The starting design was a 66-residue minibinder that laid four helices against a mostly helical surface of the flagellar protein FlaF from Pseudomonadota.

FlaF sequence used: MTLSSSLAYAQPTAPIRTPRMAEYEVIARITQRLVAADRRGNEDHSGLLEAVFHNEKLWSTLAADVAEPGNGLPEALRARLFYLYRFTADHSRKIRQKTADAGVLIEINKAVLKGLRGEGAAT

Starting binder: MLQDLLAGLSEDQQDEIFSNVAKILVRKAPDLMEEVLEEFAEEAPDAAGSFYELFDEAEEEVAAEE

Folding the sequences together gives this model.
């Protein structure tokens, strides 16, 4: 399952997006939902779990891709991405158990988004 | 896919992302960071080596900031 399961089969009227823009926006949206849900915390635990599920799905899809024998990425990058998936999954379990908030997951995603923008000089 | 976006970045840009992530883990979740690293090292000991340097550098940088 891709991050947007219906995108390839839809007949949208929207402009064609480059793959980079579309994927960045998906990650940003997941992160924004994490921020909003984290602020509500125990007031809407179901909403927090839903946001965490989407974030975990993002990372689990990545982990499956880097685990494929035919994946062409450098070994160090594949290992680092798989590590982040493992961290994300374990931390998400703590959130589901009400022993952690989503703050670290949000910061991880923001660091990734910052790097994807390529803005080393701007903040 | 996220892997395609990351693969399109230079090695320096990738290293910057993971350096920043490592510092986040050191600051916010050092215990879980170590637990996951230990589990990962058991499953993929050759790959785990790339993390020790990354996390050592992050620990030094976080200590210098504080």
């Amino acid at each position: 399952m891709t991050l947007s399961s219906s995108l390839a089969y839809a007949q949208p009227t929207a402009p064609i997006r480059t793959p980079r823009m579309a994927e960045y926006e998906v990650i940003a949206r997941i992160t924004q939902r994490l921020v909003a849900a984290d602020r509500r915390g125990n007031e809407d635990h179901s909403g927090l779990l839903e946001a965490v599920f989407h974030n975990e799905k993002l990372w689990s899809t990545l982990a499956a891709d880097v685990a494929e024998p035919g994946n062409g990425l450098p070994e160090a990058l594949r290992a680092r991405l798989f590590y982040l998936y493992r961290f994300t999954a374990d931390h998400s379990r703590k959130i589901r158990q009400k022993t952690a908030d989503a703050g670290v997951l949000i910061e991880i995603n923001k660091a990734v988004l910052k790097g994807l923008r390529g803005e080393g000089a701007a903040t | 896919m996220l892997q395609d976006l990351l693969a399109g970045l230079s090695e320096d840009q990738q290293d910057e992302i993971f350096s920043n992530v490592a510092k986040i883990l050191v600051r916010k979740a050092p215990d879980l960071m170590e637990e996951v690293l230990e589990e990962f090292a058991e499953e993929a000991p050759d790959a785990a080596g790339s993390f020790y340097e990354l996390f050592d550098e992050a620990e030094e940088e976080v200590a210098a900031e504080e």

Helices 1 and 2 covered a hydrophobic stretch including FlaF's Leu62, Leu81, Leu84 and Ile108. Helix 3 ran along the target's Tyr83, Arg86 and Phe87, and helix 4 rested by its Ala79 and Arg80. All structures and binding effects here were computed, so treat them as plausible estimates rather than measurements.

## Ile24Tyr

Changing isoleucine 24 to tyrosine in helix 2 was predicted to diminish binding. Isoleucine had touched FlaF's Glu107 and Ile108, whereas tyrosine kept Glu107 but traded Ile108 for Val104. The ring may have fitted this spot less well than a compact, branched chain. The start remained the incumbent, the best design so far.

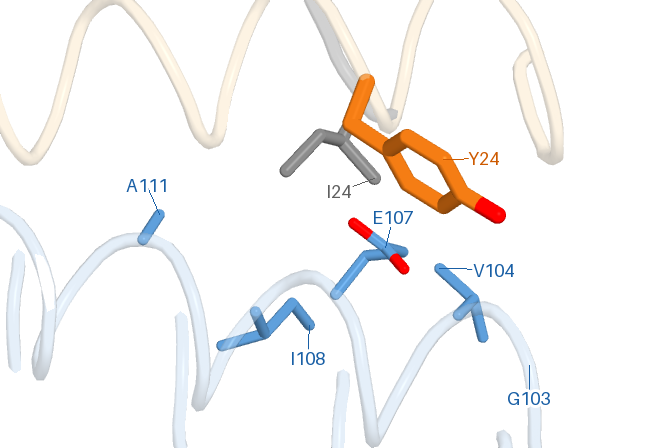
Isoleucine 24 (old side chain, gray) to tyrosine (new, orange), with target residues including Val104, Glu107 and Ile108 in blue. Only one of the repeated predictions is pictured each time, with dashes for its possible hydrogen bonds; only those that persist from model to model count as bonds in the text.

## Gln3Thr and Leu32Ser

Together, glutamine 3 to threonine in helix 1 and leucine 32 to serine in helix 3 left predicted binding about the same. Threonine kept a hydrogen bond to target Asp65 but lost one to Asn71. Serine gave up packing against FlaF's Asp90, His91 and Lys94 while hydrogen bonding to that lysine, which perhaps compensated. Neither substitution was kept.

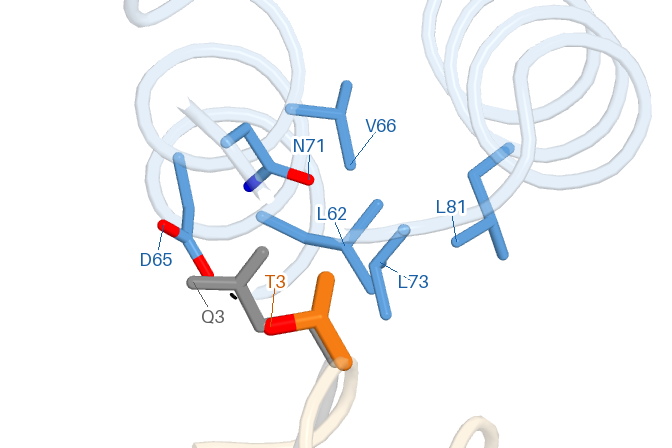
Glutamine 3 to threonine, near target Asp65, Asn71 and Leu73.

## Ala7Glu

Alanine 7 to glutamate, in helix 1, made no real difference to predicted binding and was dropped. Both side chains touched target Leu73, and the added charge found no partner.

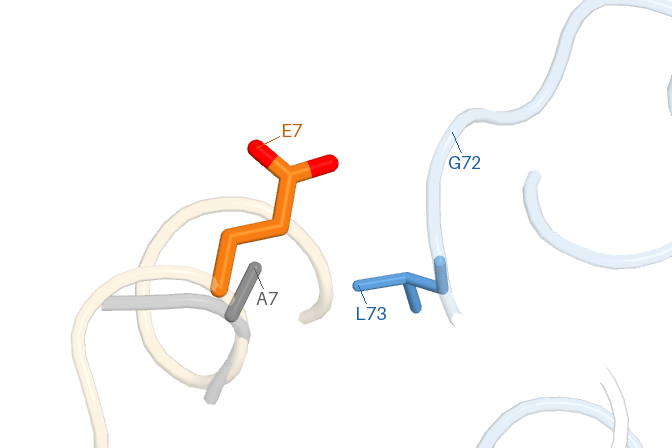
Alanine 7 to glutamate, beside target Gly72 and Leu73.

## Met1Ser and Ala47Trp

A mutant combining methionine 1 to serine at the N-terminus with alanine 47 to tryptophan in helix 4 was predicted to boost binding, and became the incumbent. Alanine had only grazed FlaF's Ala79, but tryptophan spread across its Arg78, Ala79 and Phe82 and hydrogen bonded to its Glu75. Serine just brushed target Glu23, where methionine had made a backbone hydrogen bond. Surface buried by the indole was a plausible reason for the gain, though neither substitution was tested alone.

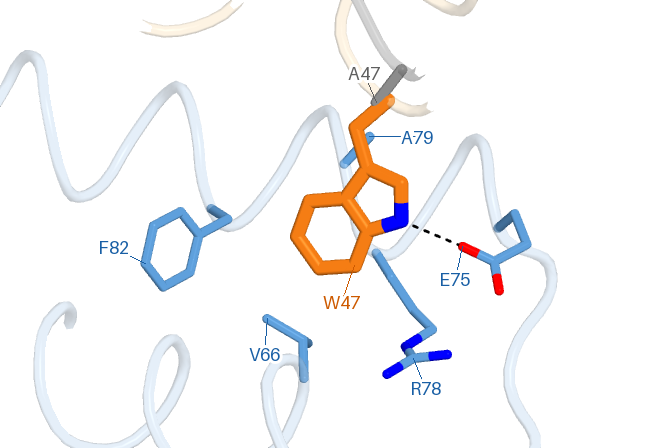
Alanine 47 to tryptophan, with target Glu75, Arg78, Ala79 and Phe82.

## Val21Pro

Valine 21 to proline was predicted to diminish binding sharply, so valine stayed. From the middle of helix 2 it had contacted target Leu84 and Ile108, while proline reached Leu84 and Ala111. Proline lacks the amide hydrogen that a helix uses for backbone bonding, so it probably distorted a central part of the interface.

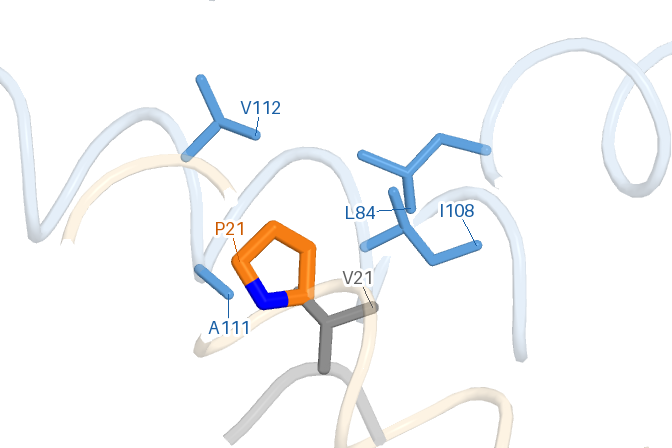
Valine 21 to proline, among target Leu84, Ile108 and Ala111.

## Phe55Tyr

Switching phenylalanine 55 to tyrosine in helix 4 had little effect on computed binding and was not retained. The ring lost steady contact with target Tyr83, but the binder's Leu37 regained its own, possibly covering the loss.

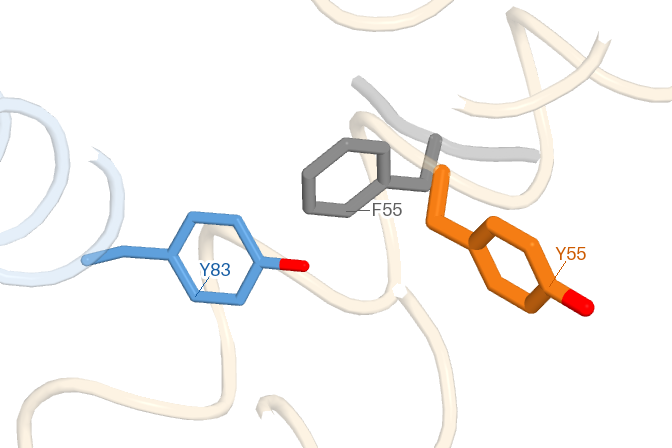
Phenylalanine 55 to tyrosine, with target Tyr83.

## Phe18Tyr

In helix 2, phenylalanine 18 to tyrosine was predicted to diminish binding and was discarded. Phenylalanine had nestled among FlaF's Leu77, Arg80, Leu81 and Leu84, and tyrosine kept all but Leu81. The likely cost was placing a polar hydroxyl in a largely hydrophobic pocket.

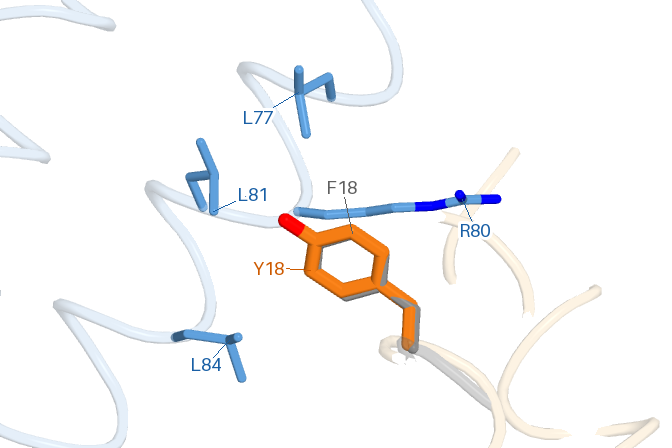
Phenylalanine 18 to tyrosine, among target Leu77, Arg80, Leu81 and Leu84.

## Leu9Phe

With leucine 9 changed to phenylalanine, in the loop after helix 1, predicted binding held steady. The ring kept leucine's contact with target Leu116 and added Arg20 and Gly115, while the binder's Ile17 lost target Val112. The wider reach brought no net benefit, and leucine stayed.

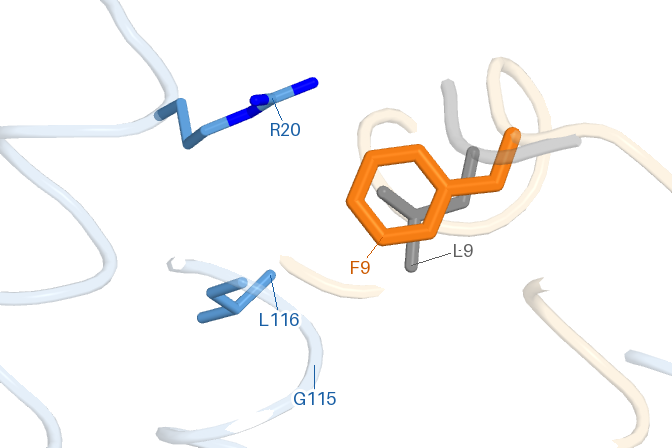
Leucine 9 to phenylalanine, near target Arg20, Gly115 and Leu116.

## Phe18Met

Phenylalanine 18 to methionine was predicted to boost binding, giving a new incumbent. Like tyrosine, methionine touched FlaF's Leu77, Arg80 and Leu84 and lost Leu81, so those contacts could not explain the opposite outcomes. A flexible, nonpolar chain may have settled among the leucines more easily than either ring. Elsewhere, the binder's Leu5 gained a backbone hydrogen bond to target Arg20, while binder Asp15 lost its salt bridge to target Arg80.

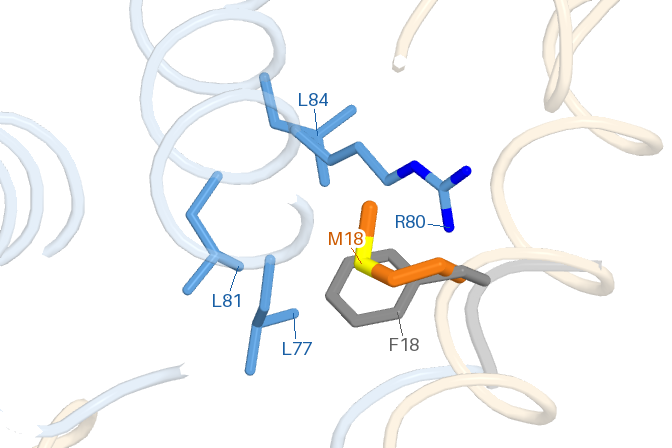
Phenylalanine 18 to methionine, with target Leu77, Arg80, Leu81 and Leu84.

## Ser1Arg and Val36Met

Pairing serine 1 to arginine with valine 36 to methionine in helix 3 was predicted to diminish binding greatly, and both were rejected. Arginine added a salt bridge to target Asp65. Methionine kept valine's contacts with FlaF's Tyr83, Arg86 and Phe87 but lost Asp90, and the binder's Leu32 came away from target His91. The longer chain might have displaced helix 3, although the blame could not be assigned to either substitution.

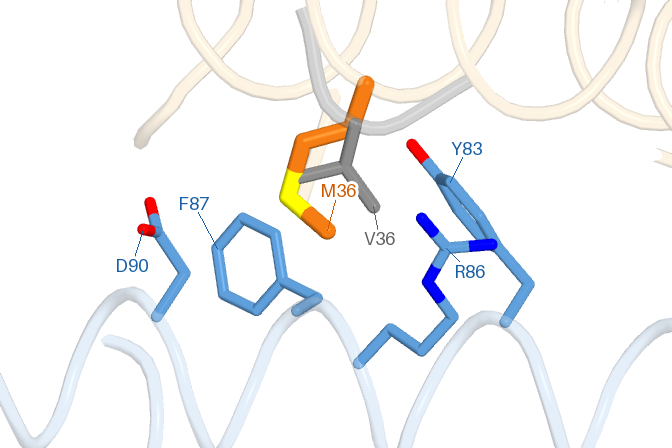
Valine 36 to methionine, beside target Tyr83, Arg86, Phe87 and Asp90.

## Phe40Arg

Changing phenylalanine 40 to arginine, also in helix 3, diminished predicted binding, so the incumbent stood. The ring had lain against FlaF's Phe82 and Tyr83. Arginine gained a backbone hydrogen bond with that tyrosine, but left Phe82 and approached target Arg86. Lost aromatic packing and repulsion between positive charges probably both contributed.

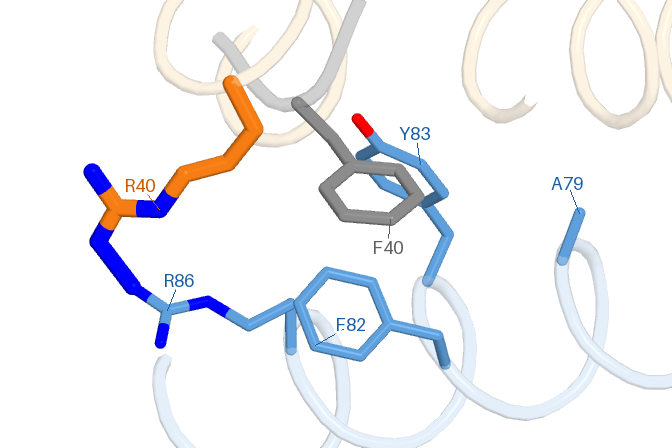
Phenylalanine 40 to arginine, near target Phe82, Tyr83 and Arg86.

## Leu9Phe in the Met18 background

On this incumbent, leucine 9 to phenylalanine was predicted to diminish binding severely and was again left out. The ring now reached only target Leu116, as leucine did, and the binder's Gln3 and Leu5 lost hydrogen bonds to target Asn71 and Arg20, respectively. Only binder position 18 differed from the earlier, neutral attempt, suggesting that the two sites were coupled.

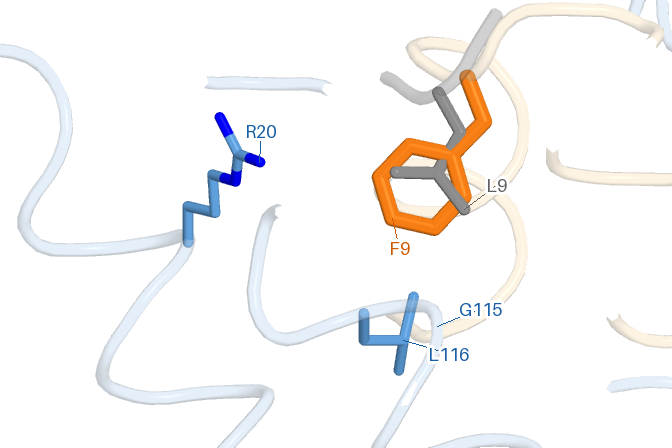
Leucine 9 to phenylalanine, with target Arg20, Gly115 and Leu116.

## Phe51Val

Shrinking phenylalanine 51 to valine in helix 4 was predicted to boost binding, and this mutant took over as incumbent. Valine preserved the contacts with FlaF's Ala79, Arg80 and Tyr83. Meanwhile, binder Glu53 formed a salt bridge with target Arg80, and binder Met18 reached target Leu81. The smaller side chain perhaps let the helix seat more closely.

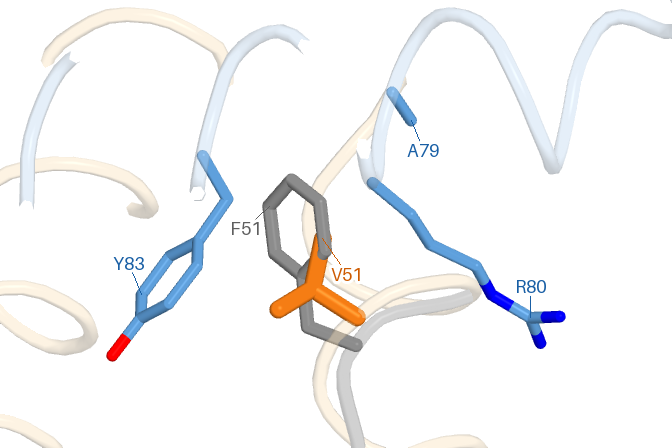
Phenylalanine 51 to valine, beside target Ala79, Arg80 and Tyr83.

## Glu43Gln

Glutamate 43 to glutamine, in helix 3, barely moved predicted binding and was not adopted. A salt bridge with target Arg86 gave way to a glancing contact. The ion pair apparently contributed little, perhaps because the binder's Glu39 also paired with that arginine.

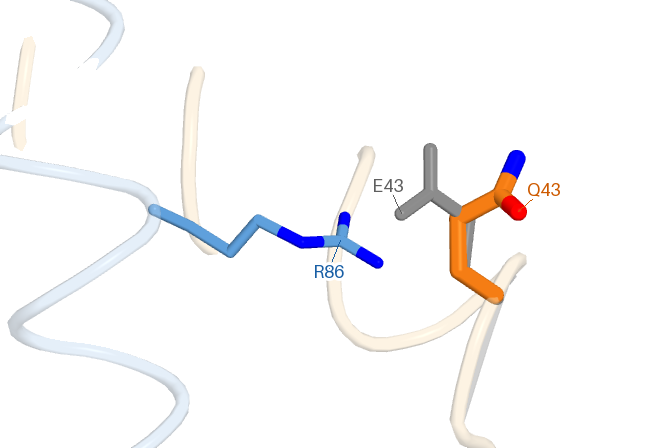
Glutamate 43 to glutamine, with target Arg86.

## Glu43Asp

Shortening glutamate 43 to aspartate was likewise predicted to leave binding unchanged. The shorter acid still formed the salt bridge to target Arg86, and glutamate stayed.

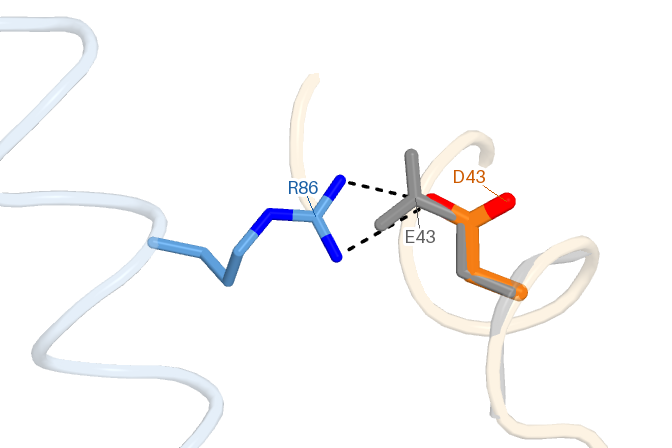
Glutamate 43 to aspartate, with target Arg86.

## Leu25Gln

In helix 2, leucine 25 to glutamine gave roughly the same modelled binding and was not carried forward. Glutamine kept the contact with FlaF's Phe87, lost its Ile108 and hydrogen bonded to its Tyr83, seemingly an even exchange of hydrophobic packing for a polar bond.

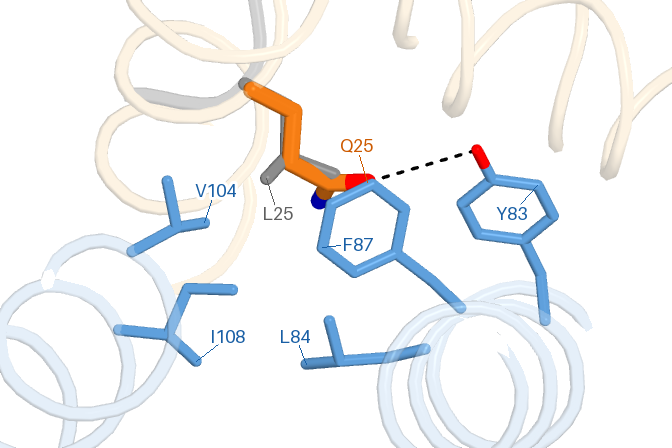
Leucine 25 to glutamine, among target Tyr83, Phe87 and Ile108.

## The resulting design and what FlaF favored

The best design carried methionine 1 to serine, phenylalanine 18 to methionine, alanine 47 to tryptophan and phenylalanine 51 to valine. Together, these were predicted to boost binding greatly over the start, with a confidently modelled interface.

Final binder: SLQDLLAGLSEDQQDEIMSNVAKILVRKAPDLMEEVLEEFAEEAPDWAGSVYELFDEAEEEVAAEE

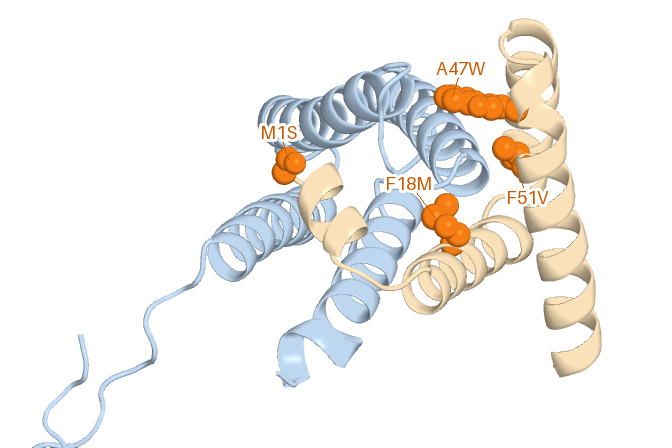
The final complex, with FlaF pale blue, the binder pale orange and the side chains that differ from the start as orange spheres.

The predictions favored hydrophobic side chains sized to their sites. On the binder, that meant flexible Met18 among the target's leucines, small Val51 against target Ala79, Arg80 and Tyr83, and aromatic Phe40 by target Phe82. Large Trp47 was favored too, though only tested together with Ser1. In helix 2, branched Val21 and Ile24 were worth keeping, while binder positions 7, 25, 43 and 55 tolerated the polar alternatives tried.

The predictions disfavored proline within helix 2, tyrosine at binder position 18 or 24, a positive charge at 40 beside target Arg86, the Arg1 and Met36 combination, and phenylalanine at 9 once Met18 was present.